# Refining an antibody Fv against a PEGA domain-containing protein

The target is a PEGA domain-containing protein from unclassified Acidobacteriota.

Target sequence: MKLSPRLALAVLPALVLAVGGCRQHAWDGECDAVVLNTSQCAVTVFVDGWEAVTVEPDRTRTVDNIGSGRHILESKDPTGRLLERRYIELRGGEDYYWHIDSCAPQ

Starting heavy chain (HC) and light chain (LC), each numbered sequentially: VH: EVQLQQSGPELEKPGASVKISCMASGYTSTKYDVNWVKQSNGKSLEWIGNIRTSSGRTRYNQKFKDKATLTVDKSSSTAYMQLKSLTSEDSAVYYCARYLRSSGSDDDDEYWGQGTSVTVSS VL: DIVMTQSPATLSVTPGDRVSLSCRASQSIGLLLHWYQQKSHESPRLLIKYGQTSGIPSRFSGSGSGSDFTLSINSVEPEDVGVYYCQNVAGRPQTFGSGTKLEIK

Co-folded model of the target and the binder:
């Protein structure tokens, strides 16, 4: 009988690599994010870790063609300080509307 | 200066189809969504749907999903709306409009075509 | 669909009057509302976007958020005759109010 370390080595590393499961490259483009900035500072918005848009005070901008499903949205001020992180889930065809009204960390 | 120029008036029989065009001119080359709006009796406004010029992605008001088909021709910067199976209830003025921009641009300007009158005779 | 209810249906005024036009959404739309003016035989024209407080020209102002919105004209001019529409732009689907007709006595 083979008592190889098959159970530990092949199962754990292969499953992690094969799943590659934290991939966000498969955005289906069915959703948009609309960012309304009524704060006093420019705000840079990140979607799933990617820098998407900078929104000046009193402006609205759209991040087009993001995926359905789960997303992590982050906002940063002009110095790069994190202001807010949101966890959202979108159905296909559903847009996210984010009203940013403060330059203070949340 | 951006302008949206629509095709001229249509007089059609019940059961026919019509295709309305909306050509952008003076446009400085950002990707955008074209929205279509119906105005009945000079008053009631209804959103029909929109089309994204970069991808052809469409969204429809469910009321119009079986009536209207939205397409674009990227090479001519022209959007189209086809209305099928016309009835007298389709008699209206139809507008194309750009009032949301795609992808990353901070441009809140809104542009409307001049309108296209469609009359369906009984 | 989100129903946009405008009142009054018709508003008869004298030049120089201060007036307010009401728009109510059947559910909250946050700031996602536009105001339009449509003069006879013209396309709609954007006056106020996203519930902003100042319009073009500046005698037009907007207020409200959520489900209750107001368009104000602080001194009506004769050229302001037309129909005023509010629009839900939240995209579920986008919907318009039935309009308020502004006319001069």
């Amino acid at each position: 009988m083979k008592l190889s370390p098959r159970l530990a080595l092949a199962v754990l590393p292969a499953l992690v690599l094969a799943v590659g499961g934290c991939r966000q490259h498969a955005w289906d483009g069915e959703c948009d994010a609309v960012v309304l900035n009524t704060s006093q500072c420019a705000v840079t918005v990140f979607v799933d870790g990617w820098e998407a848009v900078t929104v000046e005070p009193d402006r609205t901008r759209t991040v087009d063609n993001i995926g359905s499903g789960r997303h992590i949205l982050e906002s940063k001020d002009p110095t790069g300080r994190l202001l807010e992180r949101r966890y959202i889930e979108l159905r296909g065809g559903e847009d996210y509307y984010w009203h940013i009204d403060s330059c203070a960390p949340q | 200066e951006v302008q949206l120029q629509q095709s001229g008036p249509e007089l059609e029989k019940p059961g026919a189809s019509v295709k309305i065009s909306c050509m952008a001119s003076g446009y400085t080359s950002t990707k955008y969504d074209v929205n279509w709006v119906k105005q009945s009796n000079g008053k009631s406004l209804e959103w029909i749907g929109n089309i994204r010029t970069s991808s052809g992605r469409t969204r429809y008001n469910q009321k119009f999903k079986d009536k209207a088909t939205l397409t674009v021709d990227k090479s001519s910067s022209t959007a189209y709306m086809q209305l099928k199976s016309l009835t007298s209830e389709d008699s209206a003025v139809y507008y194309c409009a750009r009032y949301l921009r795609s992808s990353g641009s901070d441009d809140d300007d809104e542009y409307w075509g001049q309108g296209t009158s469609v009359t369906v005779s009984s | 669909d989100i129903v946009m209810t405008q009142s009054p249906a018709t508003l008869s005024v004298t030049p120089g009057d201060r007036v307010s036009l009401s728009c109510r959404a059947s559910q909250s739309i946050g700031l996602l509302l536009h105001w339009y003016q449509q003069k006879s035989h013209e396309s709609p024209r954007l006056l106020i976007k996203y519930g902003q407080t100042s319009g073009i020209p500046s005698r037009f102002s907007g207020s409200g958020s959520g489900s209750d919105f107001t368009l104000s004209i602080n001194s009506v001019e004769p050229e302001d005759v037309g129909v005023y529409y509010c629009q839900n732009v939240a995209g579920r689907p986008q919907t318009f109010g039935s309009g308020t007709k502004l006319e001069i006595k």

All structures and effects of swaps described here are computed predictions, not measurements.

## Round 1

The first swaps are HC G104->T/LC G91->S. HC G104 hydrogen-bonds through its backbone to target R61, while LC G91 has no lasting contact.

By the model's reckoning, the variant binds far more weakly than the starting Fv, which remains the working design. No reliable binding pose emerges. Threonine's branching near the backbone may strain its loop, or LC position 91 may lack room for serine.

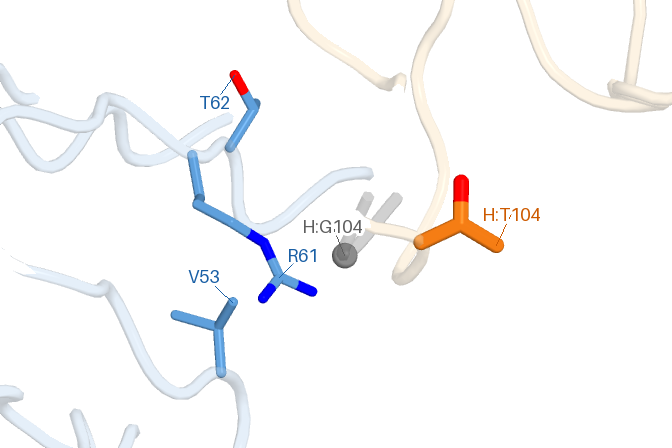
HC G104->T, with the old residue in gray, the new one in orange, and target V53, R61 and T62 in blue. These views use one predicted model apiece and draw its polar contacts as dashes; the text goes by what most predictions agree on, which may be fewer bonds.

## Round 2

Next comes HC R52->N/LC L31->Y. HC R52, in CDR-H2, forms salt bridges with target D32 and D64 and hydrogen-bonds to N65. LC L31 rests against target L36 and H99.

According to the prediction, the pair makes the Fv much worse at holding the target, so it is dropped. The Fv's placement becomes uncertain. Short, neutral asparagine cannot replace those salt bridges, though the bulkier tyrosine may also contribute.

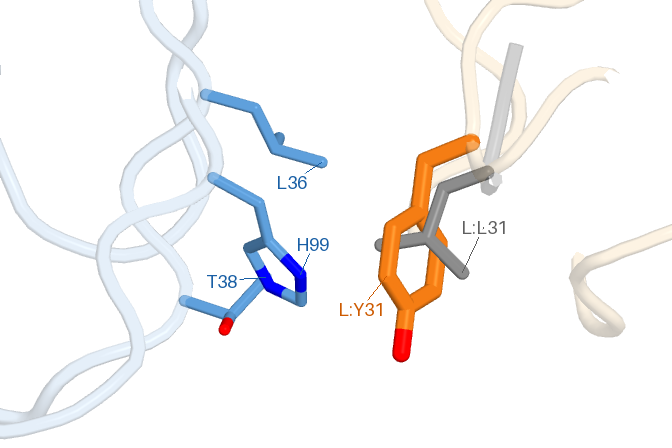
LC L31->Y beside target L36, T38 and H99.

## Round 3

In HC R59->D/LC V89->I, the original arginine hydrogen-bonds to the backbone of target E30 and pairs with D95. LC V89 only grazes target Y97.

Predicted binding drops steeply, and the working design stands. The variant finds no definite pose, plausibly because aspartate faces acidic residues and turns attraction into repulsion.

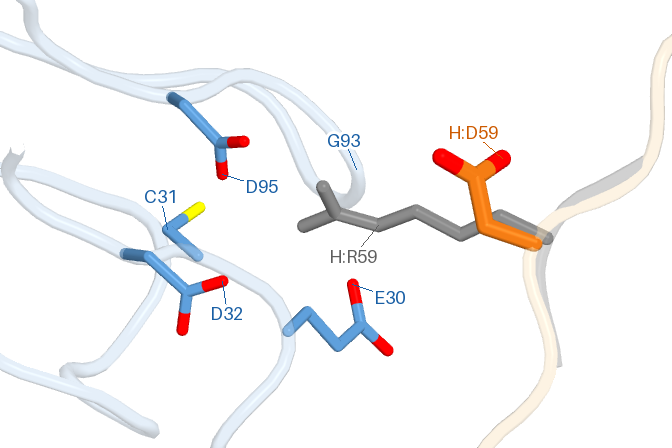
HC R59->D near target E30, D32 and D95.

## Round 4

HC R59->E/HC G104->H replaces the arginine that holds target E30 and D95 and the glycine that bonds to target R61.

The interface is expected to become far weaker, and neither swap is kept. New contacts cannot be assigned reliably. Glutamate is longer than aspartate but probably meets the same repulsion; histidine's share is unknown.

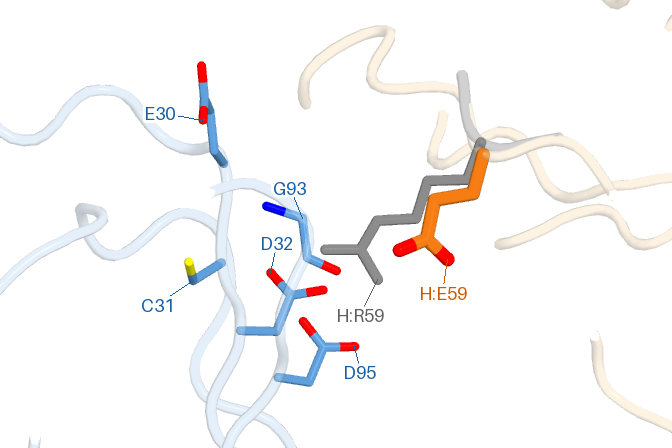
HC R59->E near target E30, D32 and D95.

## Round 5

HC R59->V/HC D106->N neutralizes opposite charges. HC R59 pairs with target D95, while HC D106, in CDR-H3, lies against target R59 and R61 and forms a salt bridge with the former.

The computed outcome is a large loss of binding, so both are discarded. No convincing complex forms. Neither new side chain can make a salt bridge, suggesting that lost attraction is costly even without repulsion.

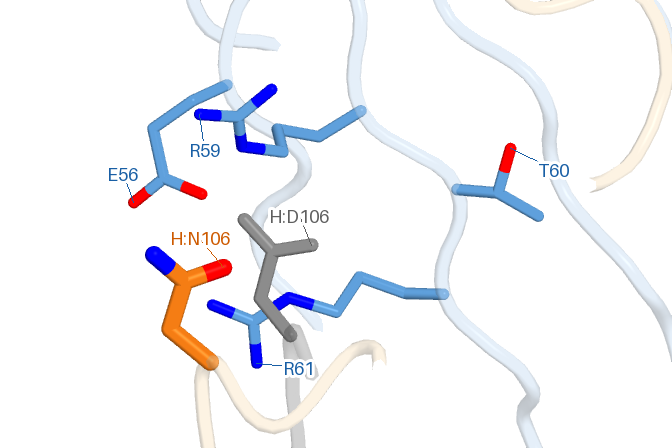
HC D106->N with target E56, R59, T60 and R61.

## Round 6

HC S103->D/LC K49->L changes a CDR-H3 residue and a framework residue, neither in regular contact with the target.

By the model's reckoning, this variant binds about as well as the working design, which is retained. HC D103 gains a backbone hydrogen bond to target R61, and LC L49 stays out of contact. The added bond brings no evident net benefit.

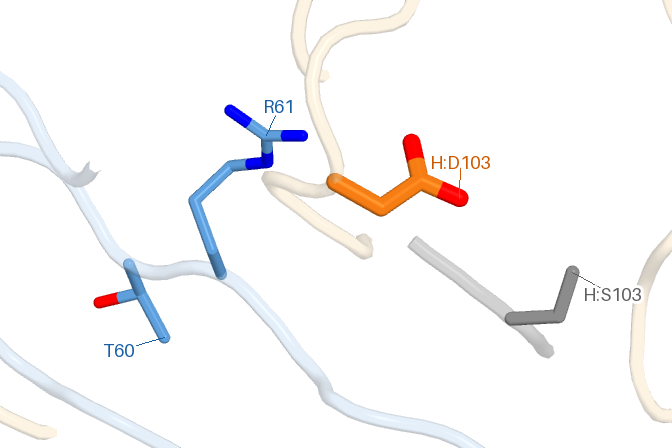
HC S103->D beside target T60 and R61.

## Round 7

HC R52->I/HC D106->N replaces the arginine paired with target D32 and D64 and the aspartate paired with target R59.

The prediction makes the Fv far worse at holding the target, and the swaps are set aside. Its pose is unresolved. Lost charge pairing is again a likely cause, and isoleucine offers the acidic patch no polar partner.

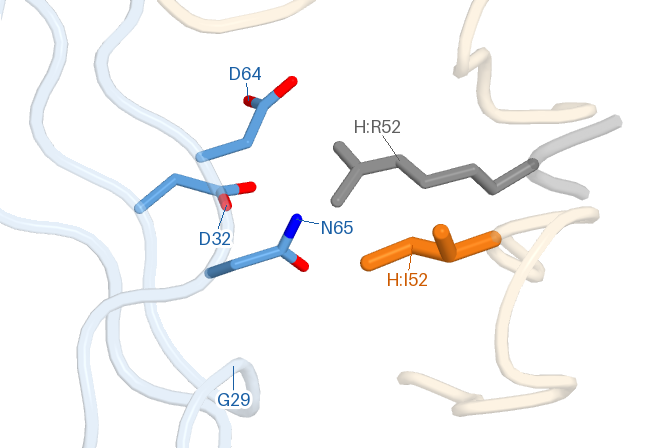
HC R52->I near target D32, D64 and N65.

## Round 8

This round tries HC R59->V/HC S105->D/HC D108->E. HC R59 holds target E30 and D95, the HC S105 backbone bonds to target R61, and HC D108 brushes target R59.

Modelled binding falls sharply, so none is carried forward. The Fv cannot be placed with confidence. Losing the arginine is the chief suspect, although the CDR-H3 swaps are not tested separately.

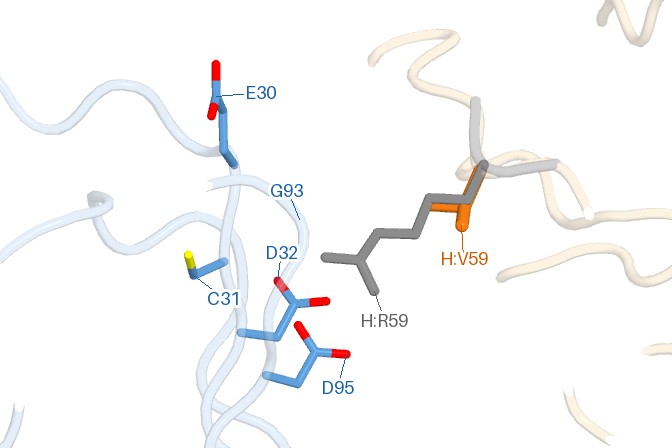
HC R59->V near target E30, G93 and D95.

## Round 9

HC R57->W/HC R59->K alters neighbouring CDR-H2 arginines. HC R57 bonds to the backbone of target G29 and pairs with D32, much as HC R59 does with target E30 and D95.

The interface is predicted to become much weaker, leaving the working design unchanged. No dependable pose results. Tryptophan gives up a charge, and lysine, though positive, may not reproduce arginine's spread of hydrogen bonds.

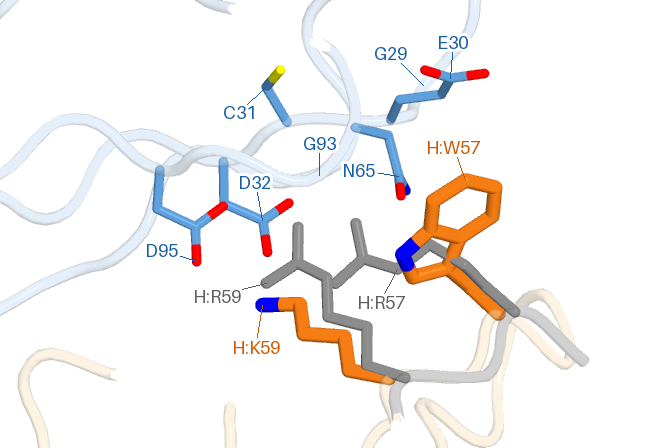
HC R57->W/HC R59->K with target G29, E30, D32 and D95.

## Round 10

HC R52->W/LC Y50->L changes the arginine at target D32, D64 and N65, and a CDR-L2 tyrosine resting on target T60.

The predicted outcome is a heavy loss of binding, and the pair is rejected. The binding geometry is unclear. Tryptophan's bulk probably cannot substitute for a positive charge, and removing the tyrosine ring may cost packing too.

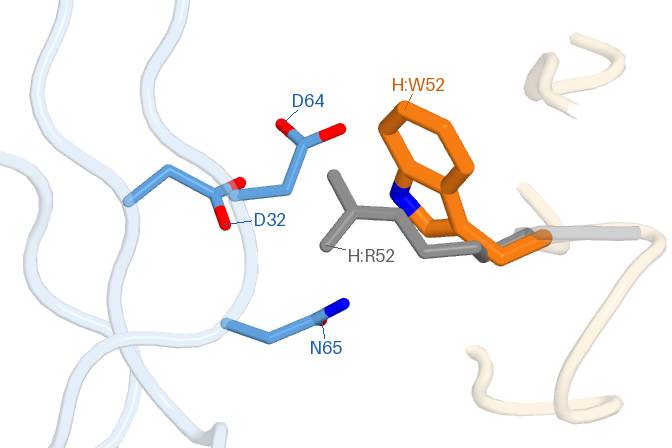
HC R52->W near target D32, D64 and N65.

## Round 11

The swaps are HC S105->D/LC Q52->K/LC T53->F. The HC S105 backbone bonds to target R61. In CDR-L2, LC Q52 grazes target D58 and LC T53 has no steady partner.

By the model's reckoning, the variant is a stronger binder, and it becomes the working design. LC F53 lies across target L36, N37, T38, D58, R59 and T60, and HC R52 now also presses against target N65. HC D105 and LC K52 merely brush target R61 and T38, respectively. The broad aromatic contact is a plausible source of the gain, but the credit belongs to the swaps as a set.

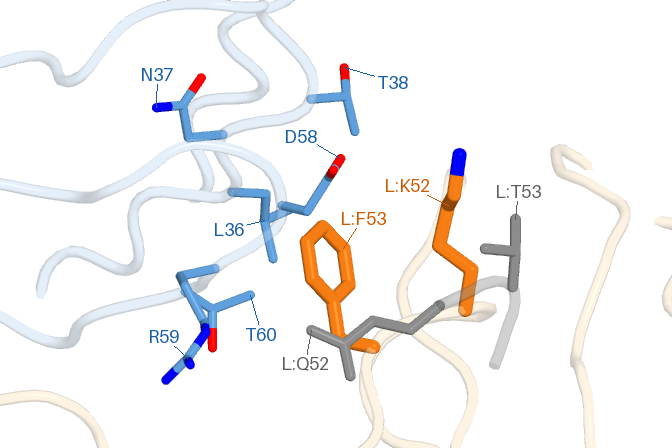
LC T53->F/LC Q52->K with target L36, N37, T38, D58, R59 and T60.

## Round 12

HC R52->L/HC D106->E revisits the arginine bridging target D32 and D64 and the aspartate touching target R59 and R61.

According to the prediction, the Fv holds the target far less well, so neither swap stays. It has no well-defined pose. Since glutamate preserves its position's charge, suspicion falls mainly on placing leucine among the target's acids.

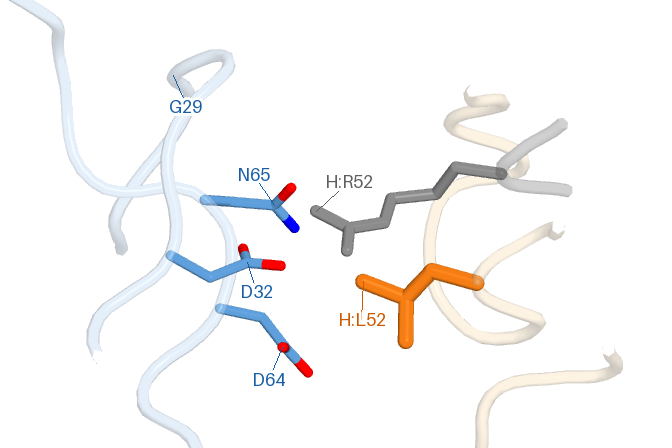
HC R52->L near target D32, D64 and N65.

## Round 13

Before HC R59->Y/HC S102->P, the arginine contacts target E30, G93 and D95, and the serine lightly touches target T62 and D64.

Computed binding drops greatly, and the working design is kept. No trustworthy contacts emerge. Tyrosine cannot supply the salt bridge, and proline may distort CDR-H3; either could be responsible.

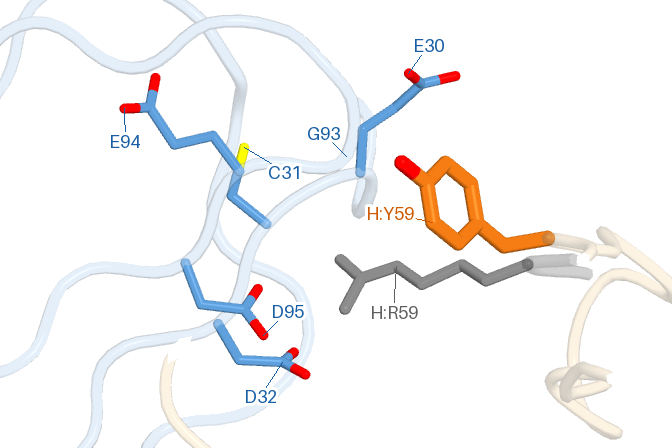
HC R59->Y near target E30, G93 and D95.

## Round 14

Next is HC D107->Y/LC Y50->L. HC D107 has no consistent contact, whereas LC Y50 now covers target V34, L36 and T60.

The modelled interface becomes far weaker, so both are dropped. The pose shifts: HC Y107 skims target T60, the only packing partner LC L50 retains. LC F53 loses target L36, and CDR-H2 loses its bond to target G29 and its packing on N65. New contacts from LC K52 to target D58 and LC V89 to target Y97 apparently cannot compensate. Leucine may cover the strands too poorly, or the new tyrosine may displace the Fv.

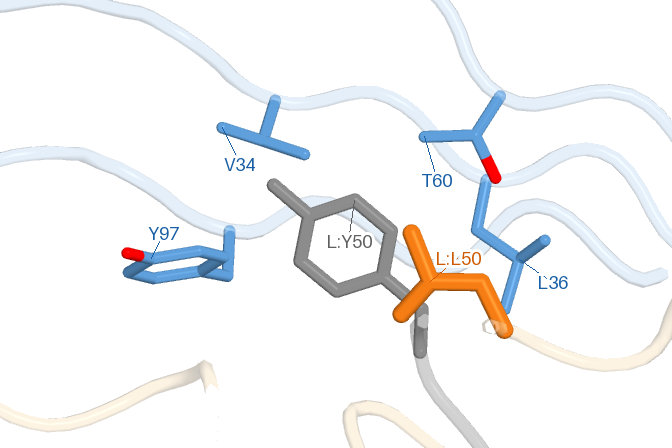
LC Y50->L with target V34, L36, T60 and Y97.

## Round 15

HC G104->L/LC V89->A replaces the glycine bonded to target R61 and the valine grazing target Y97.

The predicted outcome is no real change in binding, and the pair is not adopted. LC A89 gains a backbone hydrogen bond to target Y97, while HC L104 makes no lasting contact. The salt bridge from HC R101 to target D32 disappears, as does some packing on target N65 and V34. Gains and losses may cancel, and HC position 104 evidently need not be glycine.

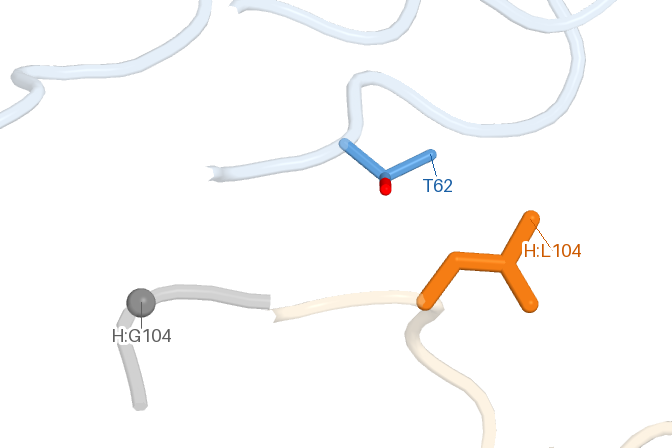
HC G104->L near target T62.

## Round 16

HC V34->I/HC T53->P changes residues in CDR-H1 and CDR-H2 that have no steady contact with the target.

By the model's reckoning, this variant binds more strongly, and it becomes the working design. Neither new residue engages the target, and target R61 loses its bond to HC G104 and its packing with HC D106. The contacts do not explain the gain. Proline might stiffen the loop beside HC R52, or isoleucine might improve internal packing.

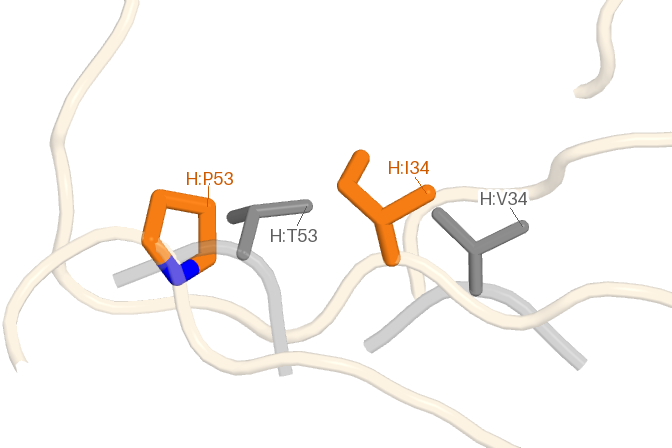
HC V34->I/HC T53->P, with no target residue near enough to draw.

## Round 17

HC Y99->D/HC G104->E adds acids to CDR-H3. HC Y99 has no regular target contact, and HC G104 now only brushes target R61.

According to the prediction, the Fv becomes better at holding the target, and both swaps are kept. HC E104 makes a backbone hydrogen bond to target R61, while HC D99 stays out of contact. HC R101 gains packing on target V34 and a salt bridge with target D95, and HC R52 settles against target D64. The pair may reshape the loop, and extra negative charge may suit the nearby target arginines.

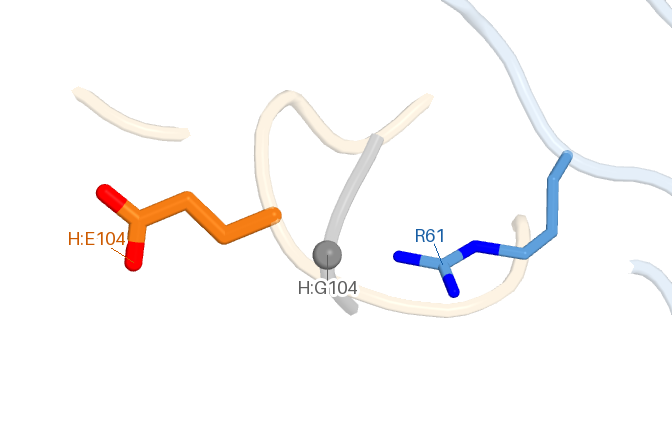
HC G104->E beside target R61.

## What the predictions favor

The best design comes from round 17 and is predicted to bind far better than the start, with a confidently modelled interface. It carries HC V34->I/T53->P/Y99->D/G104->E/S105->D and LC Q52->K/T53->F.

Final sequences: VH: EVQLQQSGPELEKPGASVKISCMASGYTSTKYDINWVKQSNGKSLEWIGNIRPSSGRTRYNQKFKDKATLTVDKSSSTAYMQLKSLTSEDSAVYYCARDLRSSEDDDDDEYWGQGTSVTVSS VL: DIVMTQSPATLSVTPGDRVSLSCRASQSIGLLLHWYQQKSHESPRLLIKYGKFSGIPSRFSGSGSGSDFTLSINSVEPEDVGVYYCQNVAGRPQTFGSGTKLEIK

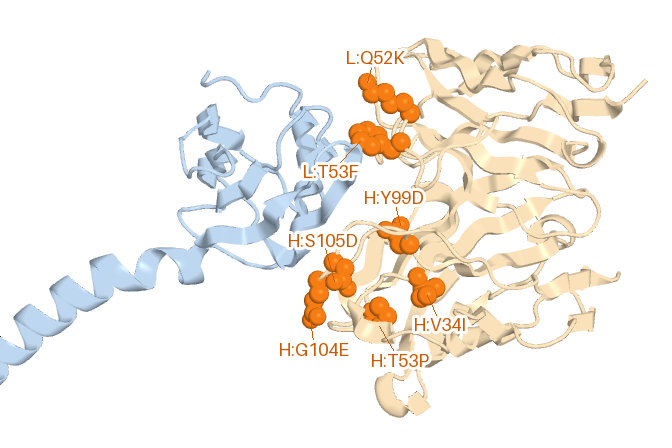
The final complex, with the target pale blue, the binder pale orange, and side chains that differ from the start as orange spheres.

The predictions favor arginines at HC 52, 57, 59 and 101, facing the acidic patch of target D32, D64 and D95. They also favor an acidic CDR-H3 stretch along target R59 to T62. Here HC D106 forms the salt bridges, HC D107 hydrogen-bonds to target T60 and T62, and HC E104 and D105 reach target R61 through their backbones. Aromatic rings at LC 50 and 53 cover the surface around target L36 and T60, flanked by leucines at LC 31 and 32, which reach target H99 and Y97.

The predictions argue most against replacing HC R52 or HC R59: every variant lacking either fares far worse, as do those with LC Y50->L. Because each of these carries other swaps too, the warning rests on the repeated pattern.